An isoleucine on a loop of the target, a bacterial MaoC family dehydratase, is the landmark of this binding site. A 64-residue helical minibinder gathers around it and reaches across a neighbouring phenylalanine to an arginine on a second loop.

Target sequence: MDSLLNYQYREDFHFTQDHVILFSEASGDTNPIHLDDKYASNTIFKQKIIHGFLGGSIFSKILGTNFPGEGTIYLKQTLSFKRPMYINTTYTAIVDVLEIDENKSRAKISTNILDTNGNIVITGEALVQHTIFKKNKV

Starting binder: DEPDWADAIIDALESGDAERIRAVLEEMQAAGFFPGDPDDPPYDPNDIESMIKALRDLLQVFIQ

Predicted structure:
């Protein structure tokens, strides 16, 4: 493969209520919309929703362990939260390599989460550095 | 191709116009932002205070 430009990685995932509780404990984000059934049932969602940043954390998992994987330096991330996420529900994370700076071994990567209907749940962009983007052609 | 939903909500709330508020709620339900049958929505479409609360609940998506 001559270039990773336009390379795409996809992964289906879900979060459980235990994941939400662990994230709430680790982050300190105890907002009742994520934890309290009675509170959440009185909102338009009629149930608890997942922390937006827990949803966005899947990009850290993907970039740091899958693609580019181990050795990734995660320099910047923008996130826009578009739709709620729910526990025990399948979502698809999609990352696309948009631009490569071979001299600095960096890539601009679009980072998106879609629901099963194809609706955007989270959108954003990461700047990462990894040797896989390095200029090494003779 | 999607509207800026946070702006749409804020604009509707600032208008104080029940028809504009209801229209945003209907659009967002069709776009999959909250559950319910369109004919039996999880807010009272004839009560502006109910609709305002529903829009404020929806804003929580965008401030996470």
């Amino acid at each position: 493969m001559d270039s990773l430009l336009n390379y795409q990685y996809r992964e289906d995932f879900h979060f459980t209520q235990d994941h939400v509780i662990l994230f709430s404990e680790a982050s300190g984000d105890t907002n009742p919309i994520h934890l309290d059934d009675k509170y959440a049932s009185n909102t338009i969602f009629k149930q608890k929703i997942i922390h937006g940043f827990l949803g966005g954390s899947i990009f850290s998992k993907i970039l740091g362990t899958n693609f580019p994987g181990e050795g990734t330096i995660y320099l910047k991330q923008t996130l826009s939260f578009k739709r709620p996420m729910y526990i025990n529900t399948t979502y698809t994370a999609i990352v696309d390599v948009l631009e490569i700076d071979e001299n600095k071994s960096r890539a601009k990567i679009s980072t998106n989460i879609l629901d099963t209907n194809g609706n955007i749940v989270i959108t954003g962009e990461a700047l990462v550095q990894h040797t896989i983007f390095k200029k090494n052609k003779v | 191709d999607e509207p800026d939903w946070a702006d749409a909500i804020i604009d509707a709330l600032e208008s104080g116009d029940a028809e504009r508020i209801r229209a945003v709620l209907e659009e967002m339900q069709a776009a999959g932002f909250f559950p319910g049958d369109p004919d039996d929505p999880p807010y009272d479409p004839n009560d502006i205070e109910s609709m305002i609360k529903a829009l404020r609940d929806l804003l929580q998506v965008f401030i996470q």

These target residues are Ile44, Phe45 and Arg83, and all substitutions below are in the binder. Every structure and binding outcome here is a computed prediction, not a measurement.

## Trial 1: P35D

Binder Pro35, a loop residue resting against target Phe45, becomes aspartate. Predicted binding is unchanged, and the starting sequence remains the working design. Asp35 makes no lasting contact, which suggests that the proline's packing contributes little.

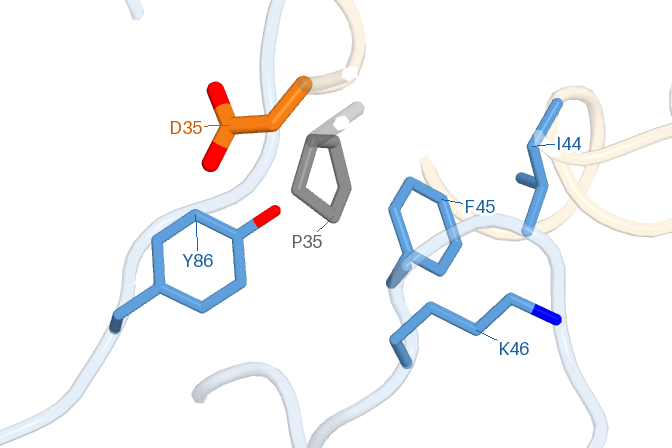
P35D beside target Ile44, Phe45, Lys46 and Tyr86, with the old side chain gray, the new one orange and target residues blue. Each close-up shows one of several predicted models, with close polar atoms joined by dashes; the description keeps to bonds found in a majority of the models.

## Trial 2: Q64S

The binder's last residue, Gln64, hydrogen-bonds to target His34 and is shortened to serine. The substitution is predicted to be harmless, but it is not kept. Ser64 only grazes target Gly52, Phe53 and Phe81, so the hydrogen bond appears dispensable.

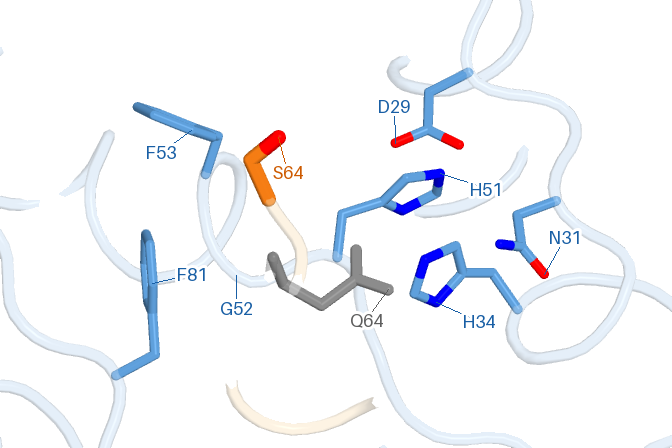
Q64S with target residues including His34, Gly52, Phe53 and Phe81.

## Trial 3: F33D/V61I

Binder loop residue Phe33 lies against target Arg83, while Val61 in helix 3 packs against target Phe45, Arg83 and Pro84. Changing them to aspartate and isoleucine is predicted to weaken binding. The variant cannot be placed reliably on the target, so its contacts are unknown. Lost nonpolar surface at 33 or extra bulk at 61 could be responsible.

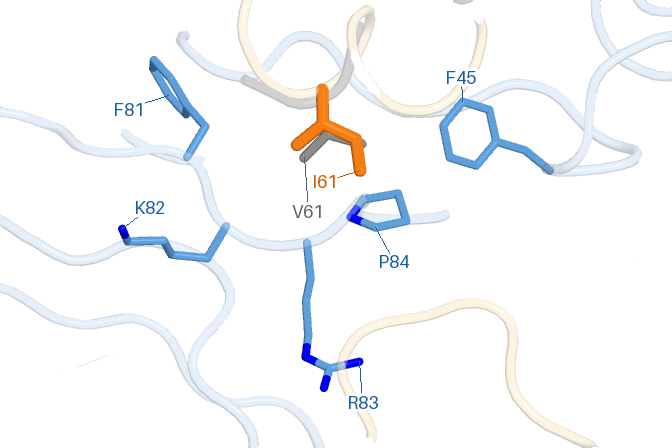
V61I with target Phe45, Phe81, Lys82, Arg83 and Pro84.

## Trial 4: E2Q/Y43I

Two binder loop residues change: Glu2, which forms a salt bridge with target Arg83, and Tyr43, which brushes target Ile44. The predicted effect is negative, and the binding geometry becomes uncertain. Neutral glutamine cannot form a salt bridge, a plausible cost, though removing the tyrosine may also matter.

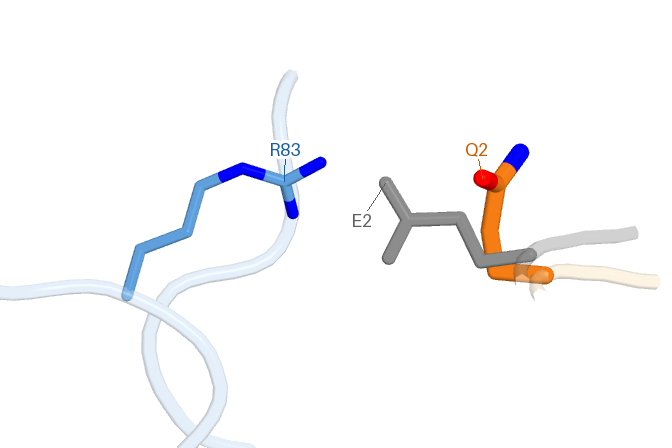
E2Q near target Arg83, with the variant superimposed on the earlier design's pose.

## Trial 5: D11E/I21M/F33L/D39E

Of these binder residues, only Phe33 has a steady partner, target Arg83. Asp11 sits in helix 1, Ile21 in helix 2 and Asp39 in a loop. Predicted binding is improved, and all four substitutions enter the working design.

Leu33 still lies against target Arg83, the other three remain out of contact, and binder Phe62 loses its packing against target Phe81. Leucine may suit the arginine's nonpolar stem, but the gain cannot be assigned to any one substitution.

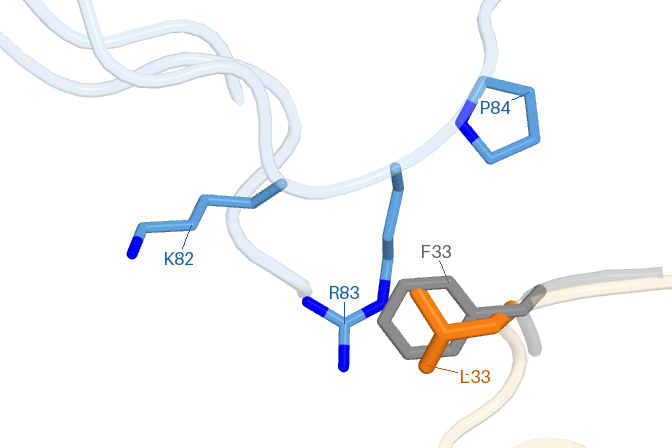
F33L with target Lys82, Arg83 and Pro84.

## Trial 6: D37S/I63R

Binder Asp37 and Ile63, loop residues with no stable target contact, become serine and arginine. The pair is predicted to strengthen binding and is carried forward. Neither new residue engages the target, so contacts do not explain the gain.

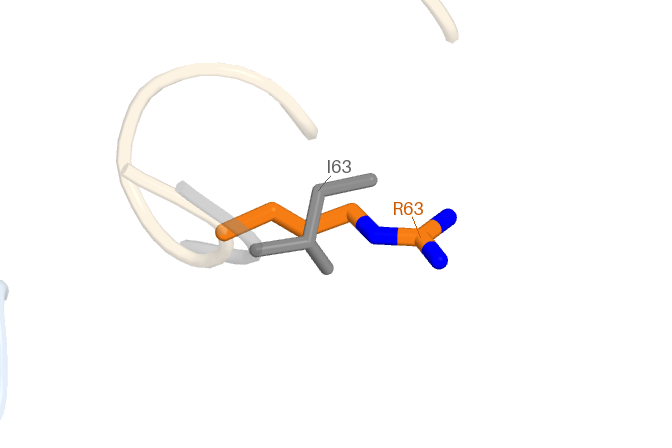
I63R, with no target residue near enough to draw.

## Trial 7: A6E

Glutamate replaces binder Ala6, a helix 1 residue outside the interface. This is predicted to be helpful, and Glu6 joins the working design. It also lacks a target partner, so its benefit is presumably indirect, perhaps through the binder's fold or charge distribution.

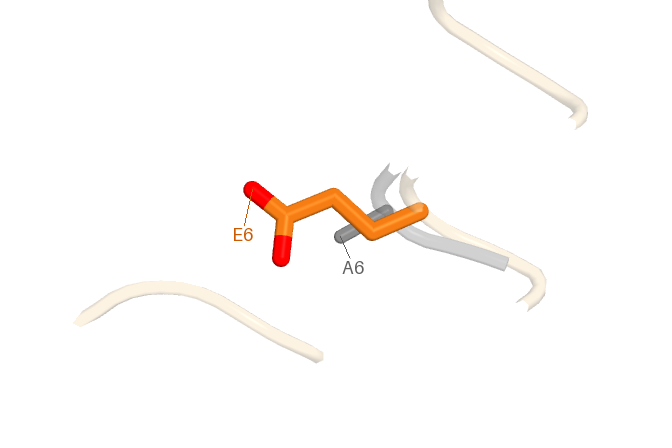
A6E, with no target residue in drawing range.

## Trial 8: E6A/E11D/R20E/S37D

Binder positions 6, 11 and 37 return to their starting residues, and Arg20 in helix 2 becomes glutamate. None has a steady target contact beforehand. Predicted binding is sharply reduced, although the replacements make no contact either. Undoing the helpful A6E probably contributes, and the charge reversal at 20 may add to the loss.

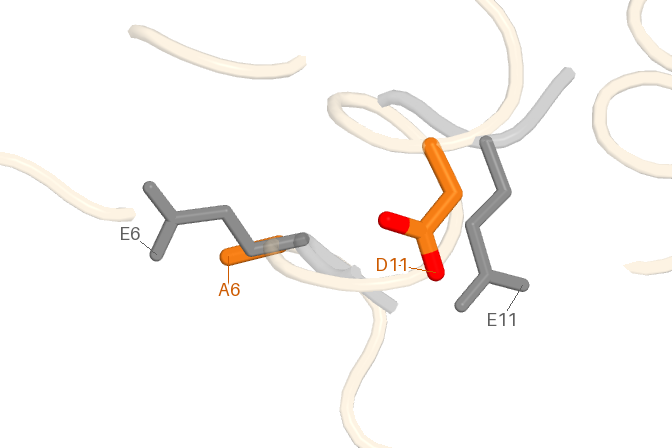
E6A and E11D, with no target residue close enough to show.

## Trial 9: D7E/E26R

Binder Asp7 in helix 1 is lengthened and Glu26 in helix 2 reverses charge, both outside the interface. The predicted effect is neutral, and neither substitution is kept. Glu7 and Arg26 find no target partner.

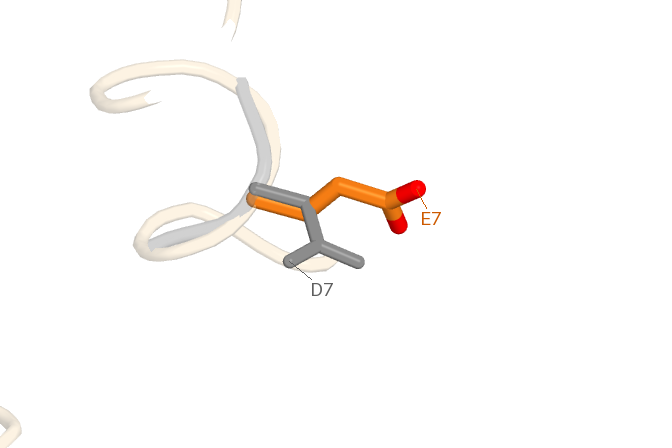
D7E, with no target residue near enough to draw.

## Trial 10: Q29L

Leucine replaces binder Gln29, a helix 2 residue without a lasting target contact. Predicted binding is unchanged, as is the working design. Leu29 stays off the target, and a new backbone hydrogen bond from binder Gly32 to target Arg83 brings no evident benefit.

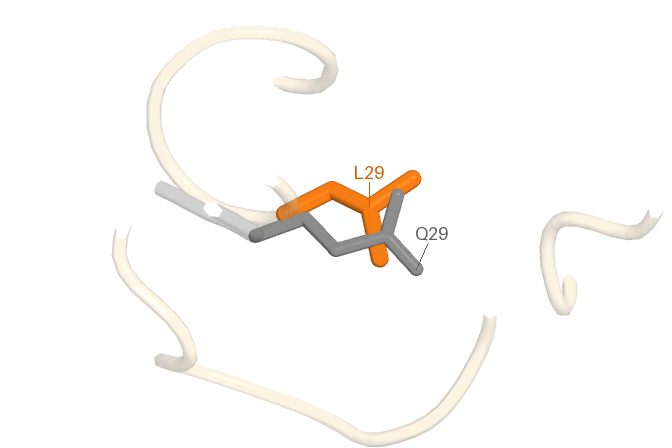
Q29L, with no target residue in drawing range.

## Trial 11: D7E

Binder Asp7, which does not engage the target, now changes alone. The substitution is predicted to be harmless and is not adopted. Glu7 keeps the same charge and gains no contact, which probably explains why little changes.

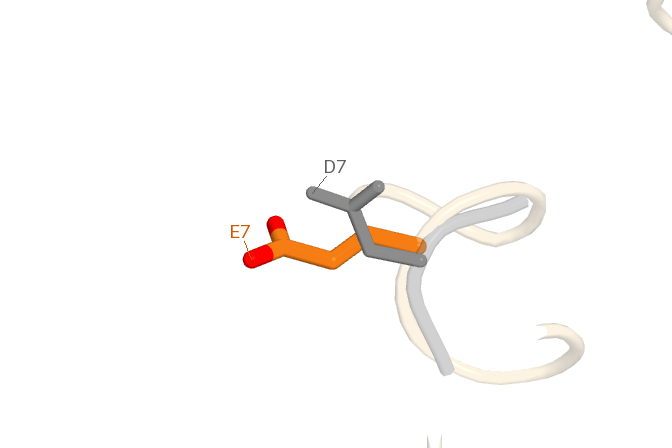
D7E alone, with no target residue close enough to show.

## Trial 12: E26R

The other half of trial 9 replaces binder Glu26, also without a target partner. Predicted binding stays about the same, and Glu26 is retained. Arg26 makes no steady contact. With trial 11, this indicates that the earlier pair conceals no opposing effects.

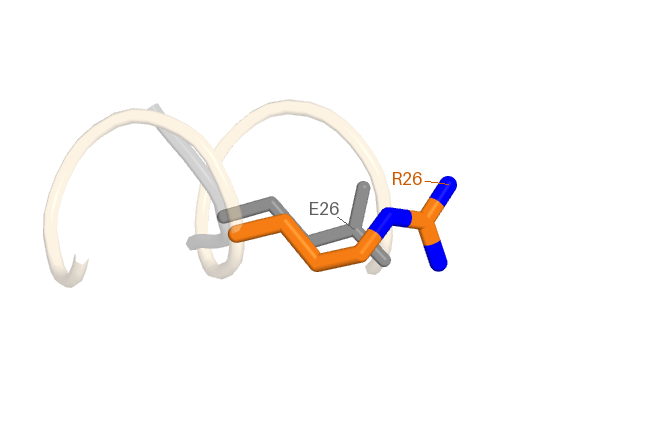
E26R, with no target residue near enough to draw.

## Trial 13: A23E/V24A/A31S/L33F

In binder helix 2, Ala23 and Val24 are off the interface, while the Ala31 backbone hydrogen-bonds to target Arg83. Binder Leu33 packs against the same arginine. Together the substitutions are predicted to be harmful.

Ser31 and Phe33 preserve those interactions, and binder Pro35 gains packing against target Lys46, so the contacts offer no clear cause. A preference for leucine at 33 or poorer internal packing at 24 is possible, but neither is isolated.

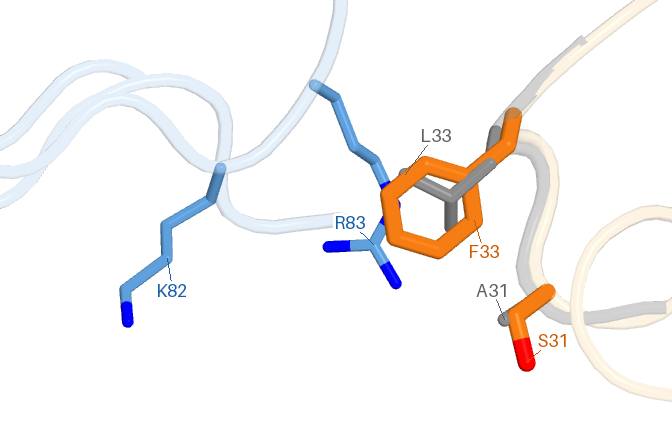
L33F and A31S with target Lys82 and Arg83.

## Trial 14: A54T

Binder Ala54 in helix 3 sets its methyl group against target Ile44. Threonine here is predicted to weaken binding greatly. Thr54 still meets the isoleucine, but binder Pro42 loses contact with target Lys46. The larger, branched and more polar side chain probably fits poorly in a tight space and disturbs the packing nearby.

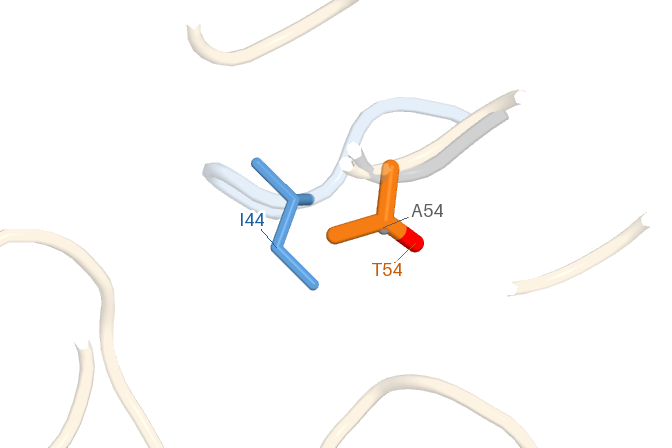
A54T beside target Ile44.

## Trial 15: L25V/L33N/A54V/V61I

Binder Leu25 in helix 2 grazes target Ile44, and Ala54 packs against it. Binder Leu33 meets target Arg83, and Val61 spans target Phe45, Arg83 and Pro84. The predicted effect of replacing all four is strongly negative.

Val25 loses touch with target Ile44, and Val54 only skims it. Asn33 trades its packing for a hydrogen bond to the backbone of target Lys82, a residue Ile61 now also touches. Binder Pro42 loses target Lys46, and binder Leu58 loses target Phe45. The resemblance to trial 14 makes branching at 54 a likely contributor.

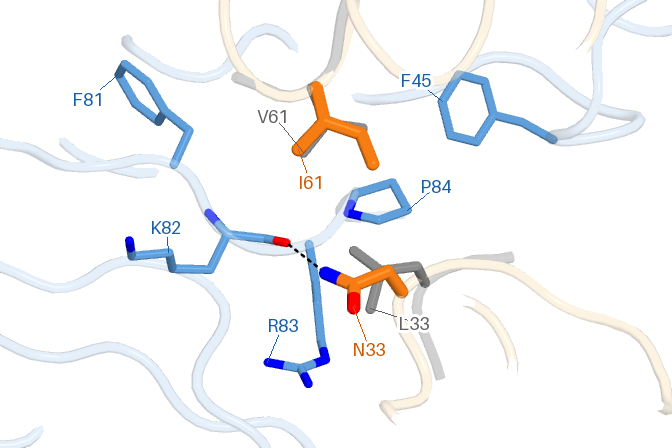
V61I and L33N with target Phe45, Phe81, Lys82, Arg83 and Pro84.

## Trial 16: L33F/P42V/L58Q/V61L

Binder loop residue Pro42 rests on target Ile44 and Lys46, and Leu58 in helix 3 covers target Ile44 and Phe45. They change along with binder Leu33 and Val61, which both touch target Arg83. Predicted binding is reduced.

Val42 keeps the proline's partners, Phe33 adds target Lys82, and Leu61 adds target Phe81 and Lys82. Gln58, however, makes only glancing contacts. Losing hydrophobic cover at 58 may outweigh the added packing, though the other substitutions could share the cost.

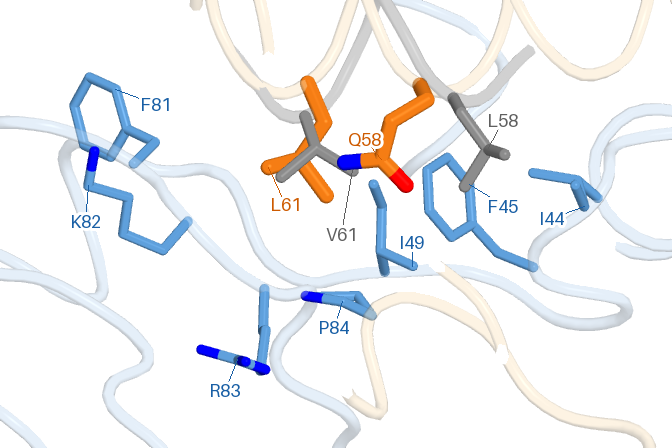
V61L and L58Q with target residues including Ile44, Phe45, Phe81, Lys82 and Arg83.

## Trial 17: E2K/L33R/A54G/F62Y

Binder Glu2 and Leu33 engage target Arg83 through charge and packing, respectively. In helix 3, Ala54 meets target Ile44 and Phe62 meets target Lys82. This combination is predicted to be very harmful.

Lys2 and Arg33 both bring positive charge close to target Arg83, and Gly54 scarcely reaches target Ile44. Arg33 and Tyr62 hydrogen-bond to the backbone of target Lys82, and Tyr62 and binder Val61 gain packing against target Phe81. These additions probably cannot offset the repulsion, the lost salt bridge and the missing methyl group.

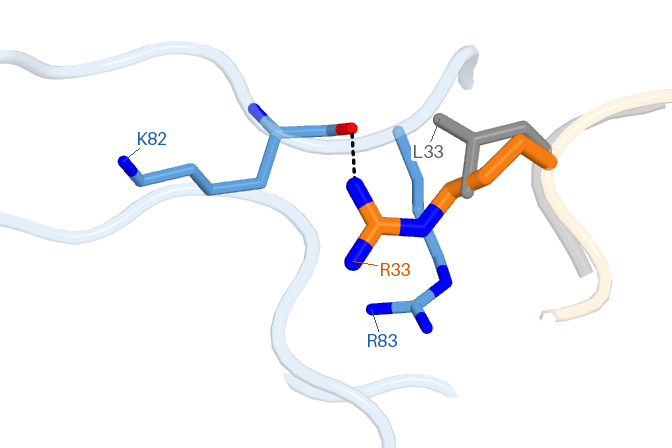
L33R with target Lys82 and Arg83.

## The final design and what the target favors

The best design is the one from trial 7, carrying A6E/D11E/I21M/F33L/D37S/D39E/I63R. Its predicted binding is greatly improved over the start, and its interface is modelled with confidence.

Final binder: DEPDWEDAIIEALESGDAERMRAVLEEMQAAGLFPGSPEDPPYDPNDIESMIKALRDLLQVFRQ

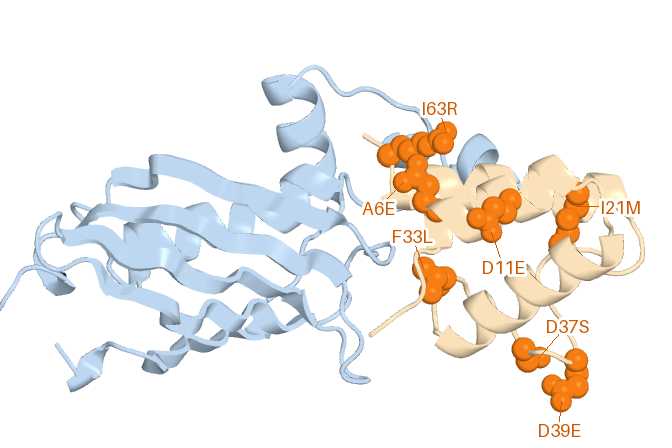
The final complex, with the target pale blue, the binder pale orange and side chains that differ from the start as orange spheres.

The predictions favor a closely fitted nonpolar surface over target Ile44 and Phe45, supplied by binder Phe34, Pro42, Ala54, Leu58 and Val61. Binder Lys53 and Asp57 add hydrogen bonds to the backbone of target Asn42 and Ile44, although neither is varied. Alanine at 54 is the clearest preference: threonine alone causes a large predicted loss, and valine and glycine each appear in strongly unfavorable combinations. A polar residue at 58 and larger ones at 61 also look unpromising, but only on evidence from grouped substitutions.

Around target Arg83, the predictions favor an acidic residue at binder position 2 and a nonpolar one such as leucine at 33, alongside the backbone hydrogen bond from Ala31. They argue against positive charge near this arginine, while the starting contacts of binder Pro35 and Gln64 seem expendable. Away from the interface, they favor binder Glu6 and the pairing of Ser37 with Arg63, so a position without a target contact should not be assumed free to change.